The target is a putative bacterial pterin-4-alpha-carbinolamine dehydratase: MSQLLTDGEIDAALAELPHWHRAGRSLVRTIEAPTFPDAIALVDRVAVVAEEANHHPDIDIRWRKVTFALSTHSAGGITESDPALARRIDEEARHSGP

The starting design is an 82-residue minibinder: GRYVELLEMGPDPDDPRLNRARLRFVSPSGEEDYSTIRFEDPALDVELLRRIFRLIYEEVEVERLGPNAYRFRLARPRRRSR

In silico complex, binder last:
């Protein structure tokens, strides 16, 4: 049973996630990879992490730009699972680029 | 086992340059999660999704449920090093 974070809790989480911002009911980050294959490789690595966590982002892939939007659909908003996944995605993003 | 249903796949209704796939993930305990993937290249298809799942699982079976609906049965997770 996931509980929605308050606005204050979301702000606190984002203070530790400088690459992410809130957009409505989601935490969002866009990553531009050096090449299209690198963008796909990033998606591959994030898919592994998401599957392990059983928490899956919405993913928008436009050539070299990948946008991850994190939300807990069953709760209708942002829960603790979302910043947790954001941290895992940040770890994988460090492997994608310079 | 674990399975994932591809509920819908085709042109994104809001951006005709994108394809959109809606996925329902079901854990062995029956927990559900949802995800939408949008991809600018029309190459987003079932084989791309199967390839991605093959990175995670040794067995990936694909069953067609309808014209644009599929179920992926996933078994034998690959071990992570460490």

The site centres on a target strand, D58 to R62, which pairs with the binder's third strand through backbone hydrogen bonds. Beside it, a helical stretch of the target presents hydrophobic F36, I40, A47 and V48 among acidic D44 and E51. Target residues N54, H56, W63 and H73 round out the surface.

Every structure and binding outcome here is a computer prediction rather than a measurement. Each variant introduces mutations into the best binder so far, called the template.

## E40S+I56F

Binder E40, on the third strand, shares a backbone hydrogen bond with target I61 and rests against R62. Binder I56, on the first helix, touches target V48 and E51. Should both mutations be made, recognition of the target is predicted to deteriorate sharply. No reliable bound structure emerges, so neither change can be singled out. The starting design remains the template.

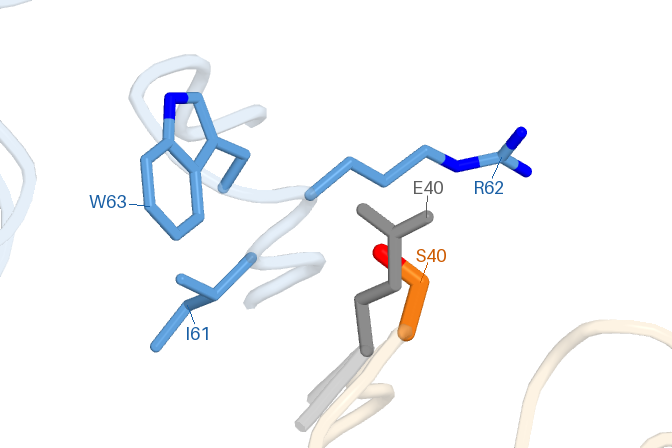
E40S beside target I61, R62 and W63, with the old side chain in gray, the new one in orange and target residues in blue. These views use one predicted model apiece and draw its polar contacts as dashes; a bond that most other predictions lack is treated as absent in the text.

## F39M+L55V

On the binder's pairing strand, F39 contacts target F36, I40 and I61, while on its helix, L55 meets target D44. Computed against the template, the outcome is strongly positive for binding. M39 keeps target F36 and I61, and V55 still reaches D44. Flexible methionine may fit this hydrophobic patch better than a rigid ring, though this pair alone cannot assign credit. Both mutations are carried forward.

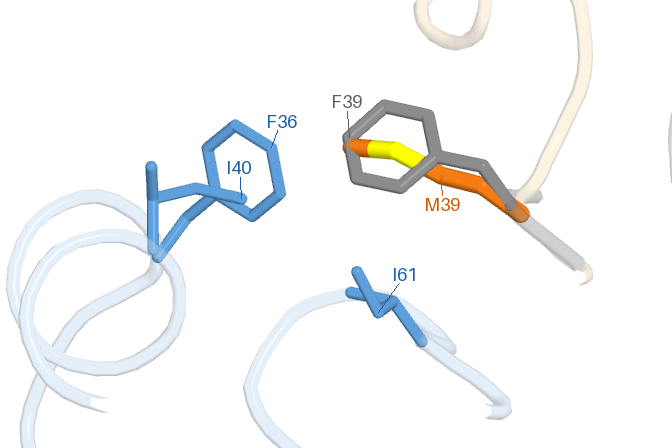
F39M with target F36, I40 and I61.

## R38H+R51Y

Binder R38 pairs with the backbone of target I59 and I61 and lies against D60. From the binder's helix, R51 forms a salt bridge with target D44. Benchmarked against the template, this variant ranks far lower for predicted binding. H38 retains those strand contacts, but Y51 offers D44 only a hydrogen bond, and binder R80 stops packing against target E52. Removing two positive charges opposite acidic residues is a plausible cause.

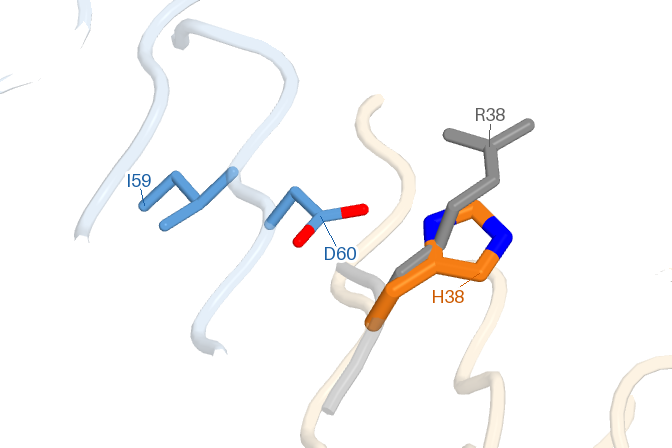
R38H with target I59 and D60.

## M39T+V55G

Binder M39 sits against target F36 and I61, and binder V55 against target D44. With these mutations, recognition is expected to deteriorate greatly. T39 touches I61 and hydrogen-bonds to its backbone but loses F36, while G55 makes no lasting contact. Both changes remove nonpolar surface, and glycine may also loosen the helix.

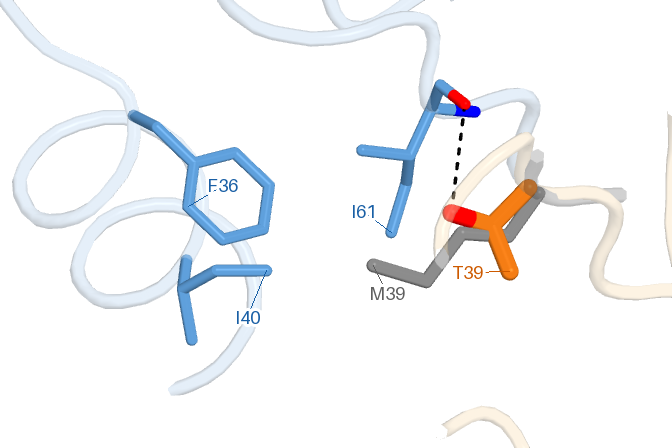
M39T with target F36, I40 and I61.

## A43F

A43 lies in a binder loop and has no persistent contact with the target. The computed outcome, relative to the template, is positive for binding. F43 makes no stable contact either, and binder R80 loses its packing against target E52, so the contacts do not explain the gain. A43F joins the template.

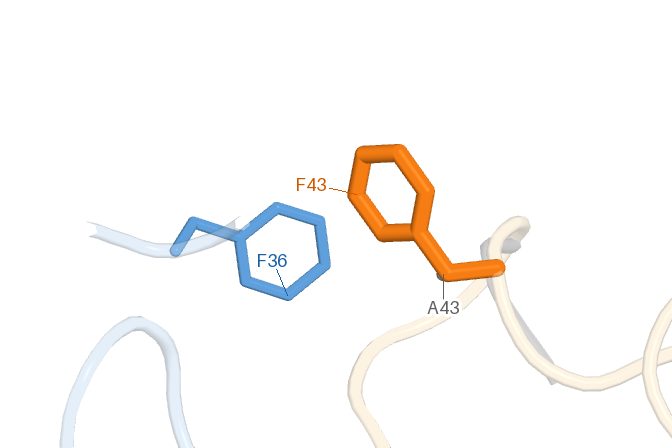
A43F with target F36.

## T36G+I56Y

Binder T36 uses its backbone to hydrogen-bond with target D58 and I59, while binder I56 nestles against target A47, V48 and E51. Set against the template, the variant ranks far lower for modelled binding. It yields no trustworthy placement on the target. Glycine could make the strand too flexible, or tyrosine could be too bulky for the space between the helices.

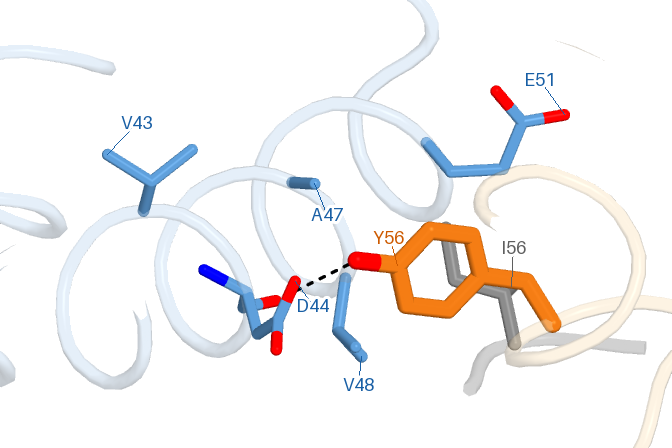
I56Y with target V43, D44, A47, V48 and E51.

## Y34E+F43E

On the binder's pairing strand, Y34 leans on target H73, while binder F43 has no regular partner. Should both become glutamate, predicted recognition deteriorates. E34 still touches H73, and E43 remains unengaged. The contacts reveal little, though extra negative charge may be unwelcome at an already acidic site.

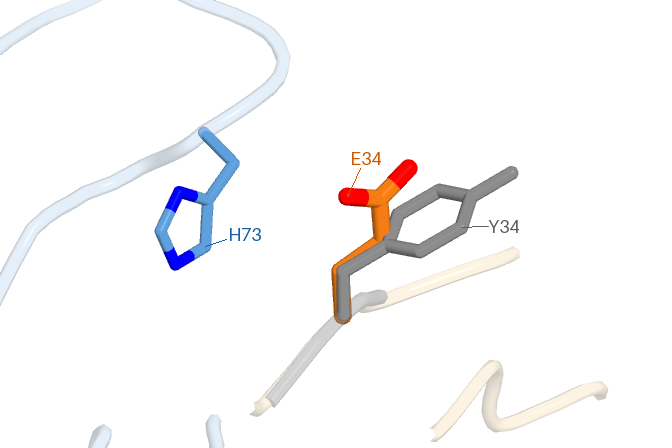
Y34E with target H73.

## M39T+V55I

Binder M39 spans target F36 and I61, and binder V55 touches target D44. Compared with the template, the computed result is strongly negative for binding. I55 keeps D44, whereas T39 reaches only I61. Added contacts, from binder L18 to target R62 and binder E40 to target I61, do not compensate. The short, polar threonine is the likelier culprit, since both variants containing it lose target F36.

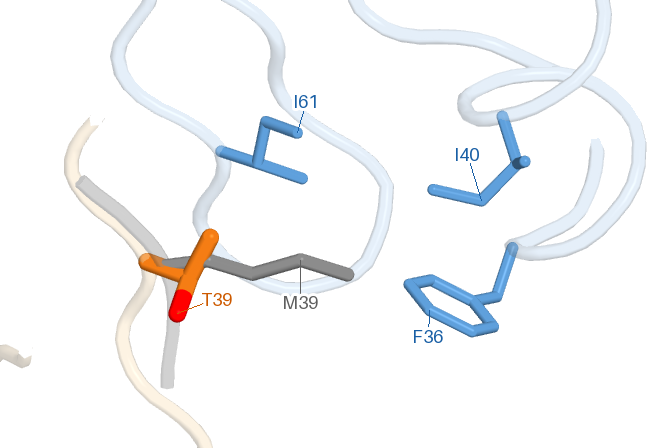
M39T beside target F36, I40 and I61.

## M39F

This mutation restores the original phenylalanine where binder M39 meets target F36 and I61. Benchmarked against the template, it ranks far lower for predicted binding. F39 touches both residues and target I40 too, so more contacts need not mean a better fit. This single change shows that methionine matters, perhaps because it adapts to the patch without straining the paired strands.

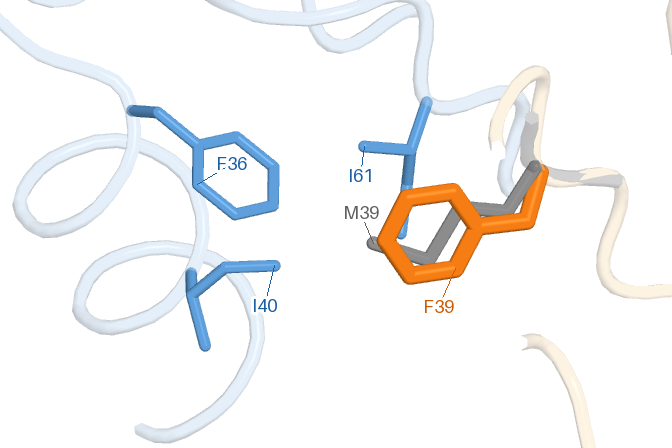
M39F with target F36, I40 and I61.

## V55I

V55, on the binder's helix, rests against target D44. Should it become isoleucine, recognition is predicted to continue essentially unaltered. I55 makes the same contact, suggesting room for either branched side chain. This also points to threonine as the cause of the drop with M39T+V55I. The template keeps valine.

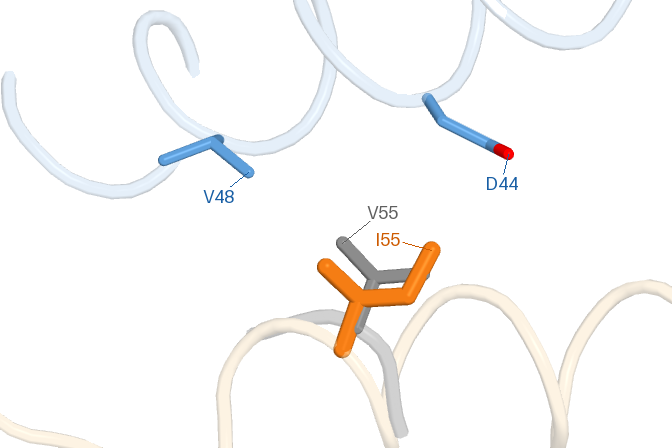
V55I with target D44 and V48.

## I56N

Binder I56 covers target A47, V48 and E51. Computed against the template, the outcome is heavily negative for binding. N56 hydrogen-bonds to the backbone of A47 and touches E51 but gives up V48. A polar amide is probably a poor substitute for hydrocarbon on this largely nonpolar patch, even with a new hydrogen bond.

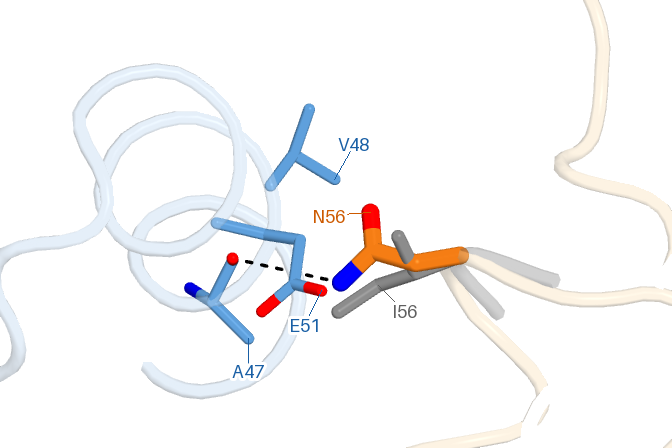
I56N with target A47, V48 and E51.

## D33T

D33, on the binder's third strand, hydrogen-bonds to both the backbone and the side chain of target H56. Next to the template, the threonine variant ranks lower for predicted binding. T33 keeps only the side-chain bond, and binder R38 loses a salt bridge with target D60. One hydroxyl apparently cannot do the work of aspartate's two oxygens.

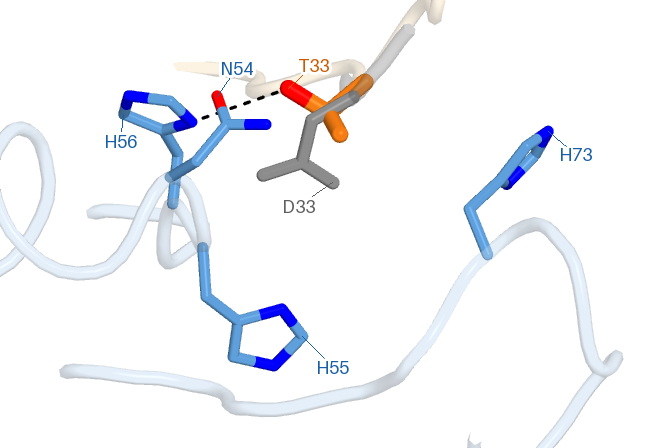
D33T with target N54, H55, H56 and H73.

## D33L

Here leucine replaces binder D33, the hydrogen-bonding partner of target H56. If this change is made, recognition is expected to deteriorate severely. L33 lies against target N54 and forms neither bond to H56. The order of aspartate, then threonine, then leucine suggests that each of those bonds contributes.

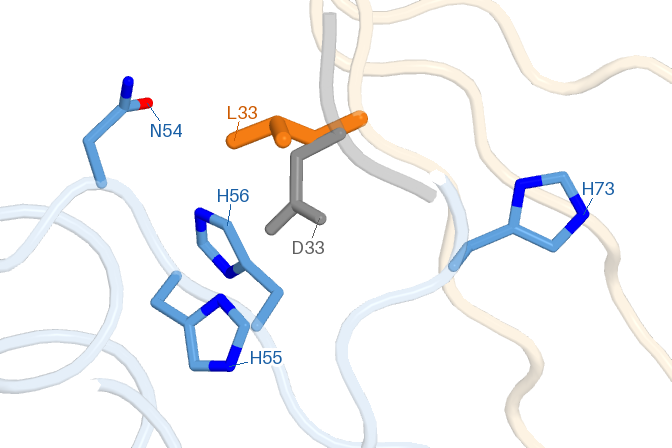
D33L with target N54, H55, H56 and H73.

## I56V

Valine trims one carbon from binder I56, which contacts target A47, V48 and E51. The computed effect on binding is negative relative to the template. V56 retains all three partners, so the loss may reflect looser packing against the same surface.

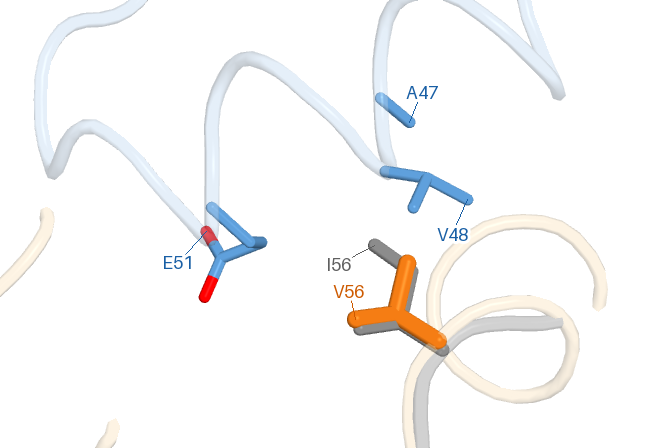
I56V with target A47, V48 and E51.

## Y57E+L74F

Y57, in a binder loop, both packs against and hydrogen-bonds to target E51, which L74 on the binder's fifth strand only grazes. Benchmarked against the template, the variant ranks far lower for modelled binding. E57 has no lasting contact and F74 stays peripheral. Binder R2 also loses its hydrogen bond to target N54, and binder I56 slips off target V48. Repulsion between E57 and target E51 may unsettle this end of the interface, although L74F could contribute.

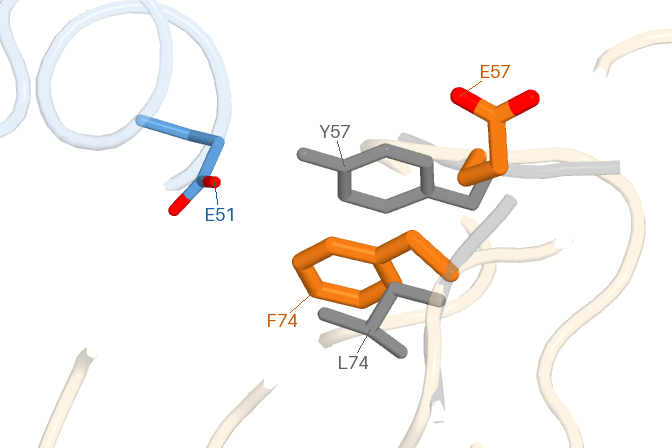
Y57E+L74F with target E51.

## E31Q+R38E

On the third strand, binder E31 just brushes target N54. Binder R38 pairs with target I59 and I61 and forms a salt bridge with D60, close to the target's positive R62. Should both mutations be made, predicted recognition deteriorates. Q31 remains marginal, while E38 keeps the backbone bonds but sets a negative charge beside D60. That reversal is the more likely cause.

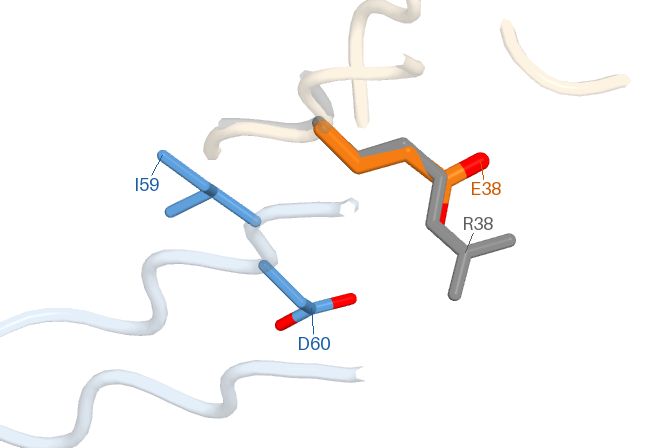
R38E with target I59 and D60.

## E40Q+L48F

In the current template, binder E40 only skims target I61 and W63, and L48 on the binder's helix has no consistent partner. The computed outcome for this pair is positive for binding. Q40 makes a backbone hydrogen bond with target I61, bonds to the backbone of W63 and packs against that tryptophan. F48 reaches target I40, and binder F43 now meets target W63. Firmer strand pairing, added hydrophobic cover or both could explain the gain. Both mutations enter the template.

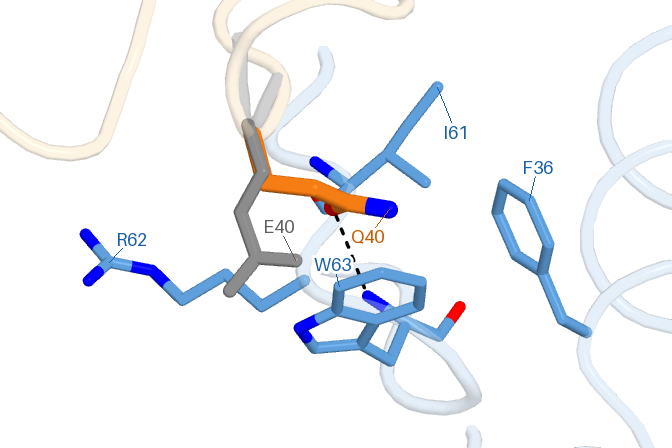
E40Q with target F36, I61, R62 and W63.

## T36P+I37V

The backbone of binder T36 hydrogen-bonds to target D58 and I59, while binder I37 makes only glancing contact with I59. Against the template, this variant ranks far lower for predicted binding. P36 keeps the I59 bond but merely rests against D58, and V37 remains marginal. Proline lacks a backbone NH and tends to distort strands, making it the likelier cause.

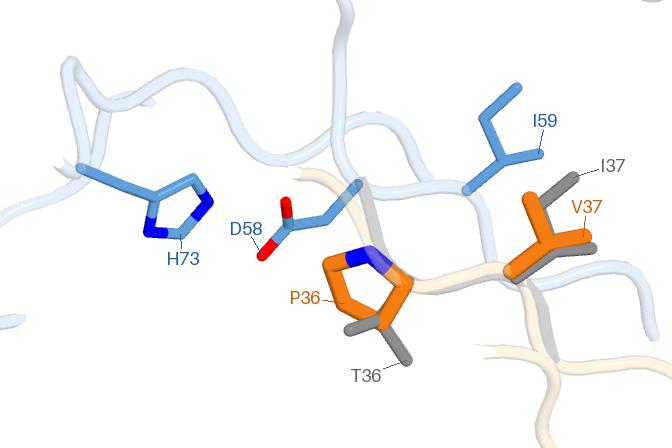
T36P+I37V with target D58, I59 and H73.

## The final design

The best design carries F39M+E40Q+A43F+L48F+L55V. Its interface is modelled with confidence, and it ranks far above the start for predicted binding.

Its sequence is: GRYVELLEMGPDPDDPRLNRARLRFVSPSGEEDYSTIRMQDPFLDVEFLRRIFRVIYEEVEVERLGPNAYRFRLARPRRRSR

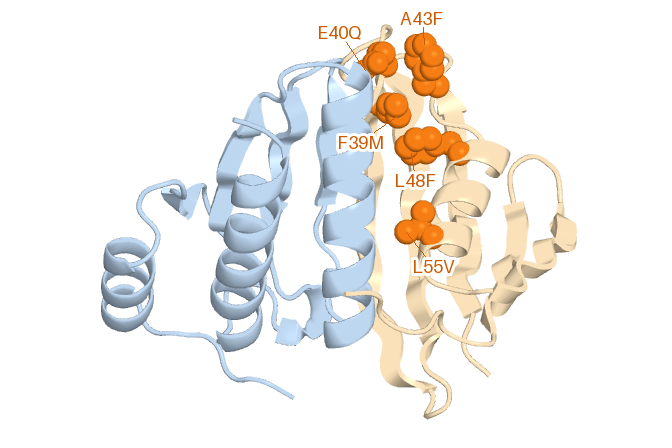
The final complex, with the target in pale blue, the binder in pale orange and side chains that differ from the start as orange spheres.

## What this target wants

The predictions favor an intact binder strand paired with target D58 to I61 through the backbones of positions 36, 38 and 40. Along it, they prefer aspartate at 33 for its hydrogen bonds to target H56, and methionine over phenylalanine or threonine at 39, against target F36 and I61. Phenylalanine at binder position 43 helps and ultimately lies against target F36 and W63. Binder Q40 and F48 are supported only as a pair.

Facing the target helix, the predictions favor isoleucine at binder position 56, where smaller or polar residues do worse and aromatics appear only in poorly ranked double variants. Position 55 accepts valine or isoleucine. On evidence from paired mutations, binder R38, R51 and Y57 look worth keeping opposite target D60, D44 and E51, respectively.

With the same caution, the predictions argue against new negative charges near this acidic site, glycine or proline in the pairing strand, and glycine in the contacting helix.